The target was ribonuclease T(2) from Nevskiaceae, shown here as a sequence that may be one domain of the protein: MRALASLLLGLCLAVSSSACRAEAPPAKAAAPFDYWILALSWSPEYCASAKGNGEQQCERSYQFVVHGLWPQYEIGYPRDCQRVDRVPSSLVERMLPLMPSERLIEHEWRKHGACSGLDVKEYFLQTERARRRLVIPDAYASPQKPISTNVAEIERNFIKANPGLTAEGIALGCKSRWLSEVRICLNQEFGFRDCGRDVSDRCRGSVSIRPSNPGRR

The starting design was a 70-residue minibinder: MTEDELLDLMDRYRQRRGSNPKVERFFADLLDRFRRMKNGEPDDDDPDYGPNGWLDSEEDFAELMEALLQ

Predicted complex (target, then binder):
Amino acid sequence: MRALASLLLGLCLAVSSSACRAEAPPAKAAAPFDYWILALSWSPEYCASAKGNGEQQCERSYQFVVHGLWPQYEIGYPRDCQRVDRVPSSLVERMLPLMPSERLIEHEWRKHGACSGLDVKEYFLQTERARRRLVIPDAYASPQKPISTNVAEIERNFIKANPGLTAEGIALGCKSRWLSEVRICLNQEFGFRDCGRDVSDRCRGSVSIRPSNPGRR
Amino acid sequence: MTEDELLDLMDRYRQRRGSNPKVERFFADLLDRFRRMKNGEPDDDDPDYGPNGWLDSEEDFAELMEALLQ
């Protein structure tokens, strides 16, 4: 009874026939990169562009969607890492509510996730965890009219919603004056941190934010 | 901004903050992206998505180097 589960060489043997011995704690190994970027795309802006033409996400009313979770060095980022795993269909289905494009999910794994040192399942679990770390300000939850604002106000709203976030931990991307992307810099434990010097705001001055799609039909 | 000016800014970065293999990989990639932008060629890394869509003009590269040199 105790000998099968507990006593086979320090409690792990019976469990470890399958589980206990398989797991070196990955938390003790240094990750092969310095920090994460969580990139959020503003779906209404994406869908207004030529790139959104015919995209399934643009048939529905999305707001901020996950673009990706990107391994970063303090300067630059790893890429072209040799991983050949496909994203399993069940994992794609799990991620679609956050990342409403199978093509994007597969692209983000191949280009970025494969460089994280995580397997494909763990990478997307970490993507979900990173997204849950971040609170979207109420102002951007479902705007019904265009928002006229600026970089400082957008960052202030994110900071207010996310204790510990600073302006140095956010980078905004624009197409012209229209907000397209928000990047949030996270340490390996998903705490907020300053971005590397190569990651900075690309929006300048006044910023406009497209409203949510006109609603359900 | 010219390619020679970009290379000079990279040298100033090396003088101020040093270098290592990761920095040199980043600069090699940045120079390649600058050349593609100057030639009207698409960025190989993410032509439709991703962070690289933010480096579309000489001013974008200059602002990046300015931020690195702060």
């Amino acid at each position: 009874m105790r000998a099968l589960a507990s006593l086979l060489l320090g409690l792990c043997l019976a469990v470890s026939s399958s589980a206990c011995r398989a797991e070196a704690p990955p938390a003790k190994a240094a990750a092969p990169f310095d920090y994460w970027i969580l990139a959020l795309s503003w779906s209404p802006e994406y869908c207004a562009s030529a790139k959104g033409n015919g995209e399934q996400q643009c048939e529905r009313s999305y707001q901020f969607v996950v673009h990706g979770l990107w391994p970063q060095y303090e300067i630059g980022y790893p890429r072209d890492c040799q991983r050949v795993d496909r994203v399993p269909s069940s994992l794609v289905e799990r991620m679609l509510p956050l990342m409403p494009s199978e093509r994007l999910i597969e692209h983000e794994w191949r280009k970025h996730g494969a460089c994280s040192g995580l397997d494909v399942k763990e990478y997307f679990l970490q993507t979900e965890r990173a997204r849950r770390r971040l609170v979207i300000p109420d102002a951007y939850a479902s705007p019904q009219k265009p928002i006229s604002t600026n970089v400082a106000e957008i960052e202030r709203n994110f900071i207010k919603a996310n204790p510990g976030l600073t302006a140095e931990g956010i980078a905004l991307g624009c197409k012209s004056r229209w907000l397209s992307e928000v990047r949030i810099c996270l340490n390996q434990e998903f705490g907020f941190r300053d971005c590397g010097r190569d990651v900075s705001d690309r929006c300048r001055g006044s910023v406009s934010i497209r409203p949510s799609n006109p609603g359900r039909r | 901004m010219t390619e020679d000016e970009l290379l000079d800014l990279m040298d100033r970065y090396r003088q101020r903050r040093g270098s290592n293999p990761k920095v040199e990989r980043f600069f090699a990639d940045l120079l390649d992206r600058f050349r593609r932008m100057k030639n009207g060629e698409p960025d190989d890394d993410d032509p439709d998505y991703g962070p690289n869509g933010w480096l579309d003009s000489e001013e974008d590269f200059a602002e990046l180097m300015e931020a690195l040199l702060q």

The site combined aromatic and hydrophobic patches with many basic side chains. A loop in the binder lay across the target's H67, W70 and L104 and set its W54 against the strand residues A171, L172 and G173. From the binder's helices, F26 and L68 packed on the target's I75 and D198, while D29, D60 and E63 formed salt bridges with the target's R79, R202 and R204.

All structures and binding effects described here were computed, and none was measured. Each mutant was built on and compared with the baseline, meaning the best design up to that point.

## Mutant 1: position 50

Changing G to S at position 50, in the binder's loop, left predicted binding about the same. The glycine had only grazed the target. The serine hydrogen-bonded to the target's R183 through its backbone, while the binder's W54 lost its packing on that arginine. The starting design remained the baseline.

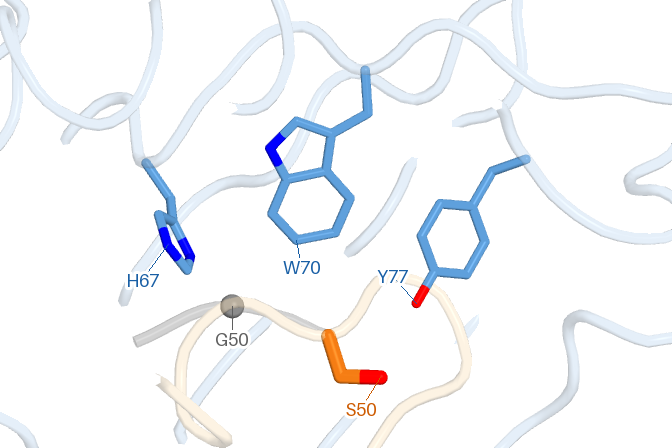
G to S at position 50 near the target's H67, W70 and Y77, with the old side chain gray, the new one orange and target residues blue. In every panel, a dashed line is a polar contact in that particular model; some don't hold up in repeat predictions, and the text doesn't count them.

## Mutant 2: positions 26, 52 and 67

With F to I at position 26, N to D at position 52 and A to F at position 67, computed binding went down sharply. The binder's F26 had packed on the target's I75, G76 and D198, whereas the other two residues had made only glancing contact. No reliable pose emerged, so the loss could not be traced to one mutation. None was kept.

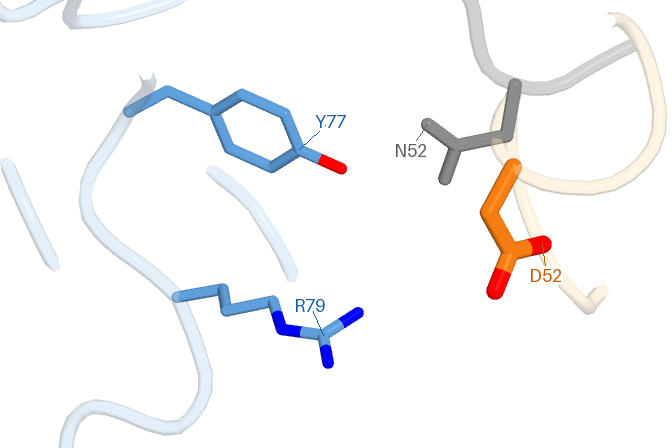
N to D at position 52, laid onto the earlier pose, with the target's Y77 and R79.

## Mutant 3: position 49

The mutant with Y to D at position 49 was predicted to bind better. This loop tyrosine had packed on the target's H67 and L104. The aspartate instead formed a salt bridge with the target's K111 and hydrogen bonds with H107 and H112. A small polar group apparently suited these neighbours better than the ring, despite the like charge of the target's E108 nearby. This became the baseline.

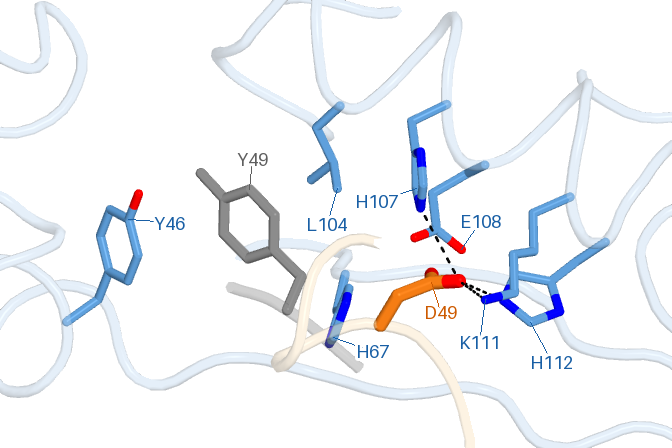
Y to D at position 49 among the target's H67, L104, H107, E108, K111 and H112.

## Mutant 4: position 29

Changing D to A at position 29, in the binder's second helix, lowered computed binding. The aspartate had formed a salt bridge with the target's R79, which the short, uncharged alanine hardly reached. Losing that pair was the likely cost, and D29 stayed.

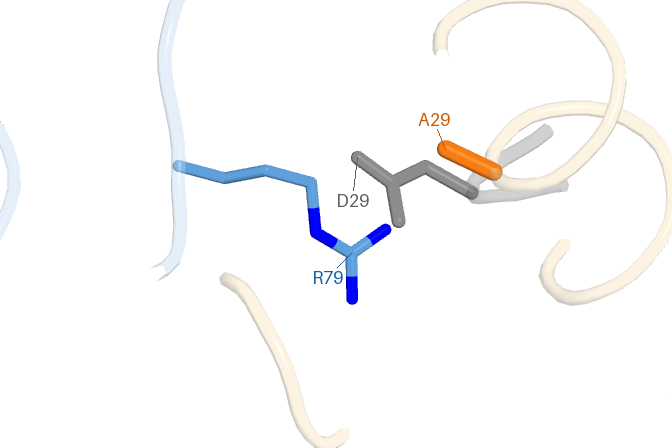
D to A at position 29 beside the target's R79.

## Mutant 5: position 68

With L to S at position 68, the design scored far below the baseline in predicted binding. The leucine, near the end of the binder's third helix, had packed against the target's R197 and D198, while the serine made no lasting contact. Even charged residues offer carbon surface to pack on, and serine was probably too small and polar to use it. The leucine was retained.

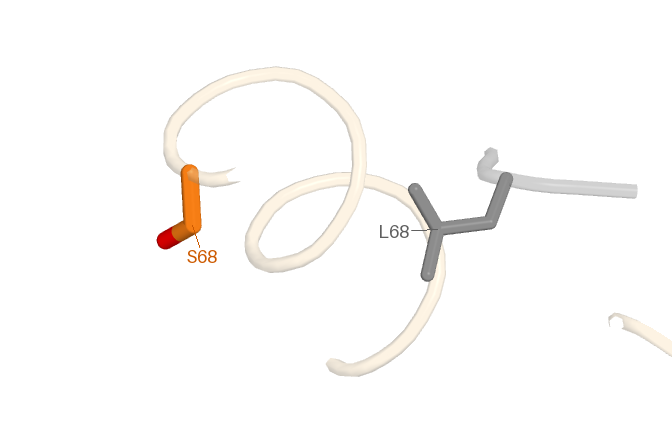
L to S at position 68, with the old binder laid onto the new pose and no target residue close enough to draw.

## Mutant 6: position 68

The mutant with L to P at position 68 was predicted to bind far worse. Its pose was too uncertain to read contacts from. Proline would give up the leucine's reach toward the target's R197 and D198 and, lacking a backbone NH, might also have distorted the helix. The baseline was unchanged.

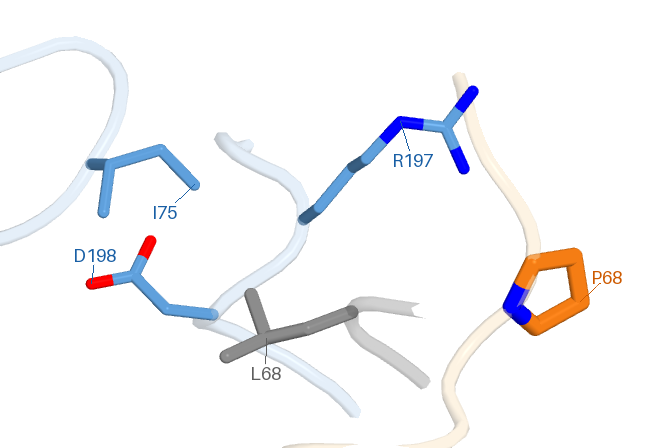
L to P at position 68, laid onto the earlier pose, with the target's I75, R197 and D198.

## Mutant 7: positions 22, 50 and 64

Combining K to L at position 22, G to V at position 50 and L to Y at position 64 left computed binding roughly level. The binder's L22 packed on the target's Y73, as the lysine had. Its V50 added packing on the target's Y77, and its Y64 added a hydrogen bond to the backbone of the target's D198. These gains may have been offset, since the binder's N52 stopped packing on Y77 and its W54 left the target's A171. The set was dropped.

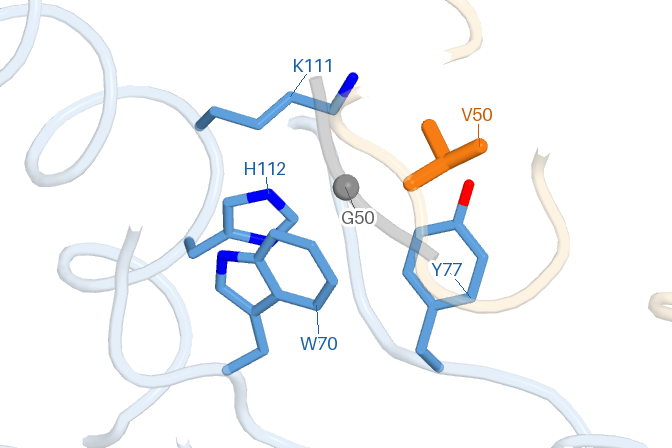
G to V at position 50 with the target's W70, Y77, K111 and H112.

## Mutant 8: position 52

Computed binding went up with N to L at position 52. This loop asparagine had both packed on and hydrogen-bonded to the target's Y77, and the leucine kept only the packing. A hydrophobic partner for the aromatic ring seemed to be worth more than the hydrogen bond. This mutant became the baseline.

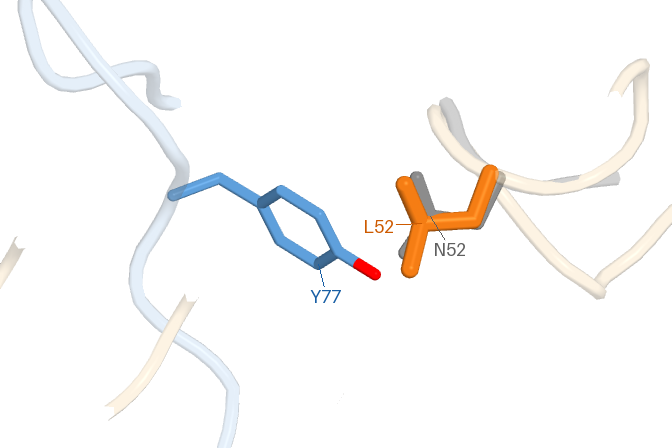
N to L at position 52 beside the target's Y77.

## Mutant 9: positions 48, 64 and 67

Together, D to N at position 48, L to V at position 64 and A to R at position 67 were predicted to bind better. The binder's D48 had packed on the target's H107, close to the like charge of E108, and the neutral asparagine removed that pairing while touching the target only lightly. Position 64 barely met the target's D198 before or after. Where the alanine had made little contact, the binder's R67 hydrogen-bonded with the target's R197 and packed on S200. Either the charge relief or these new contacts could have helped, but neither was tested alone. All three mutations entered the baseline.

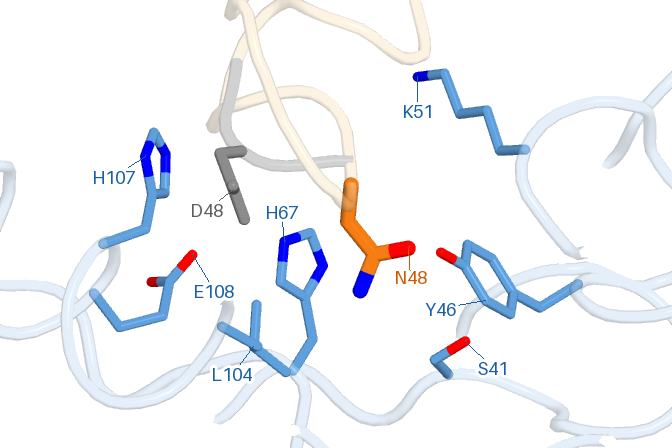
D to N at position 48 among the target's Y46, K51, H67, L104, H107 and E108.

## Mutant 10: position 52

The mutant with L to D at position 52 was predicted to bind worse. The aspartate still packed on the target's Y77 and added a hydrogen bond, but the pose shifted. The binder's D49, which by now paired with the target's K51 and K175, lost K51 and turned back toward K111. As in mutant 8, the hydrophobic residue seemed the better partner for Y77, and L52 stayed.

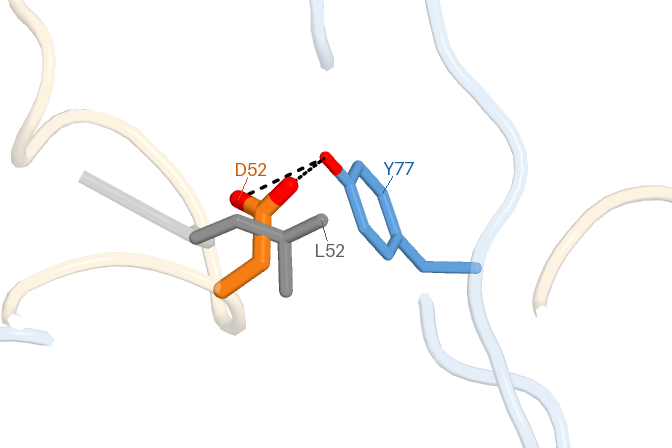
L to D at position 52 beside the target's Y77.

## Mutant 11: positions 48, 49 and 68

Computed binding went down with N to K at position 48, D to L at position 49 and L to A at position 68. The binder's K48 gained a hydrogen bond to the target's S41 and packing on Y46, H67 and L104. However, its L49 could not keep the salt bridges to the target's K51 and K175, and its A68 only brushed the target's I75 and R197. The alanine fitted the earlier losses at position 68, though the mutations could not be separated. None was carried forward.

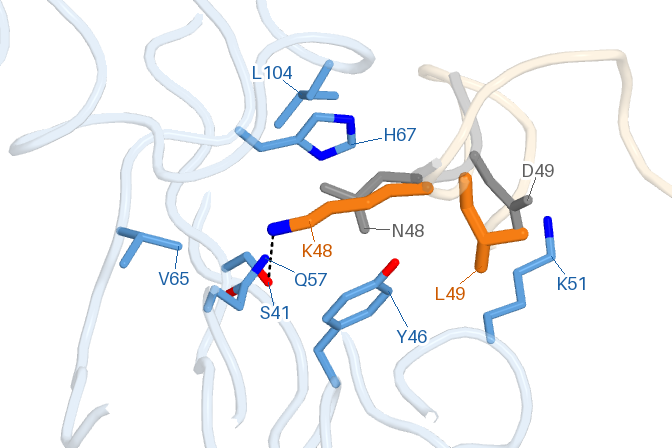
N to K at position 48 and D to L at position 49, with the target's S41, Y46, K51, H67 and L104.

## Mutant 12: positions 44, 60 and 63

With D to A at position 44, D to Y at position 60 and E to L at position 63, predicted binding fell far below the baseline. The binder's D44 had barely engaged the target, but D60 and E63 on the third helix had each formed salt bridges with the target's R202 and R204. The tyrosine merely packed on R202, the leucine made no stable contact, and the pose moved. Stripping the acids from this arginine pair was the most plausible cause. The mutant was discarded.

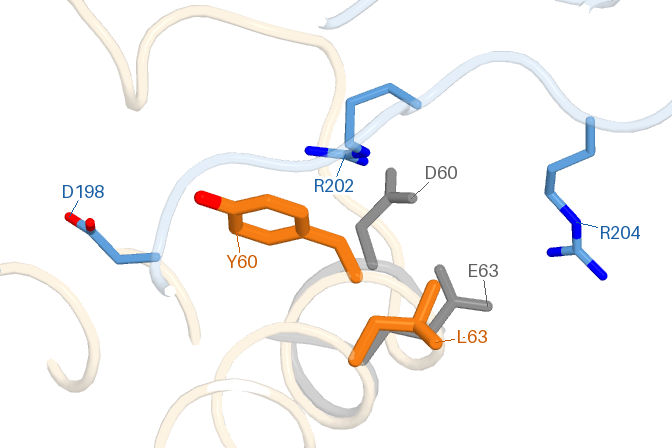
D to Y at position 60 and E to L at position 63, with the target's D198, R202 and R204.

## Mutant 13: positions 29, 51 and 63

A mutant carrying D to L at position 29, P to K at position 51 and E to N at position 63 scored below the baseline in computed binding. The binder's K51 kept the proline's packing on the target's W70, Y77 and H112 and added hydrogen bonds to P71 and Q72. Its L29 traded the salt bridge with the target's R79 for packing, and its N63 lost the bridges to the target's R202 and R204. The lost charge pairs probably outweighed the gains, consistent with mutants 4 and 12. The baseline held.

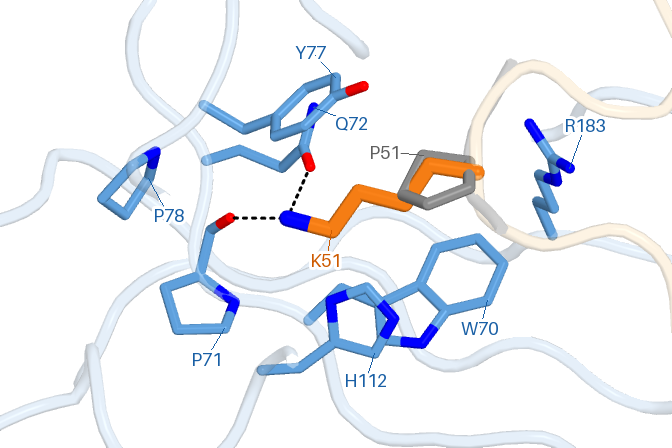
P to K at position 51 with the target's W70, P71, Q72, Y77 and H112.

## Mutant 14: positions 22, 49 and 51

Predicted binding was about unchanged by K to Q at position 22, D to N at position 49 and P to E at position 51. The binder's Q22 still packed on the target's Y73, and its E51 preserved the proline's contacts while adding a hydrogen bond to the target's Q72. Its N49 lost both lysine salt bridges, so either that charge was dispensable or the other mutations compensated. These were not adopted.

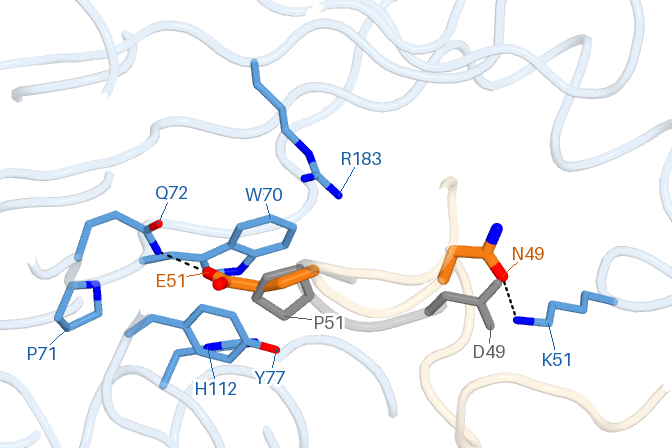
P to E at position 51 and D to N at position 49, with the target's K51, W70, Q72, Y77 and H112.

## Mutant 15: positions 23, 45 and 51

The combination of V to W at position 23, D to L at position 45 and P to I at position 51 was predicted to bind far worse. The binder's W23 packed on the target's I75 as the valine had, and position 45 had no lasting contact either way. Its I51 left the target's W70, Y77 and H112 for V199, and its D49 lost the target's K51 and H67. This suggested a displaced loop, though any of the three mutations could have contributed. None was kept.

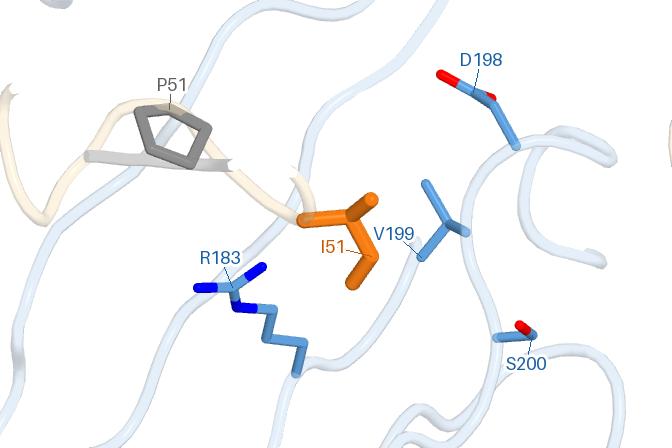
P to I at position 51, with the old binder laid onto the new pose, near the target's R183, D198, V199 and S200.

## The final design

The best design overall was mutant 9, which had a confidently modelled interface and was predicted to bind far better than the start. It carried D to N at position 48, Y to D at position 49, N to L at position 52, L to V at position 64 and A to R at position 67.

Its sequence was: MTEDELLDLMDRYRQRRGSNPKVERFFADLLDRFRRMKNGEPDDDDPNDGPLGWLDSEEDFAEVMERLLQ

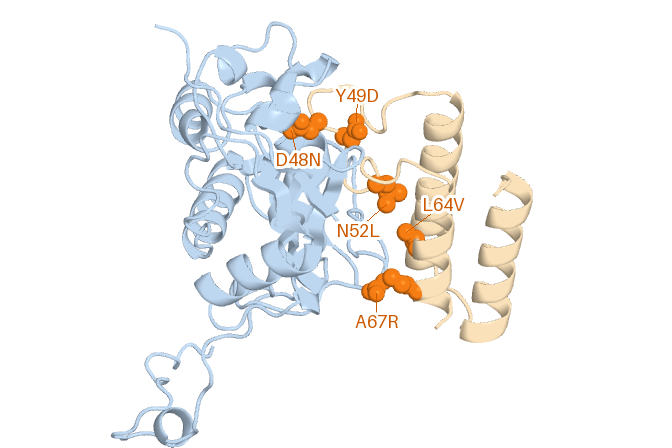
The final complex, with the target pale blue, the binder pale orange and side chains that differ from the start as orange spheres.

The predictions favored acids facing the target's arginines: binder D29 against R79, and binder D60 and E63 against R202 and R204. They also favored leucine at binder position 52, against the target's Y77, and at position 68, against the target's I75, R197 and D198. Position 49 did best with a small polar residue, with aspartate the only one tested alone. The binder's N48 and R67 were supported only as part of a group.

The binder's F26 and W54 packed broadly, though the first was never mutated alone and the second never mutated at all. Binder positions 22 and 50 appeared tolerant, and position 51 could vary in at least one mutant that kept its packing on the target's W70, Y77 and H112. The predictions argued against removing the arginine-facing acids, putting aspartate at position 52, or using a small residue or proline at position 68.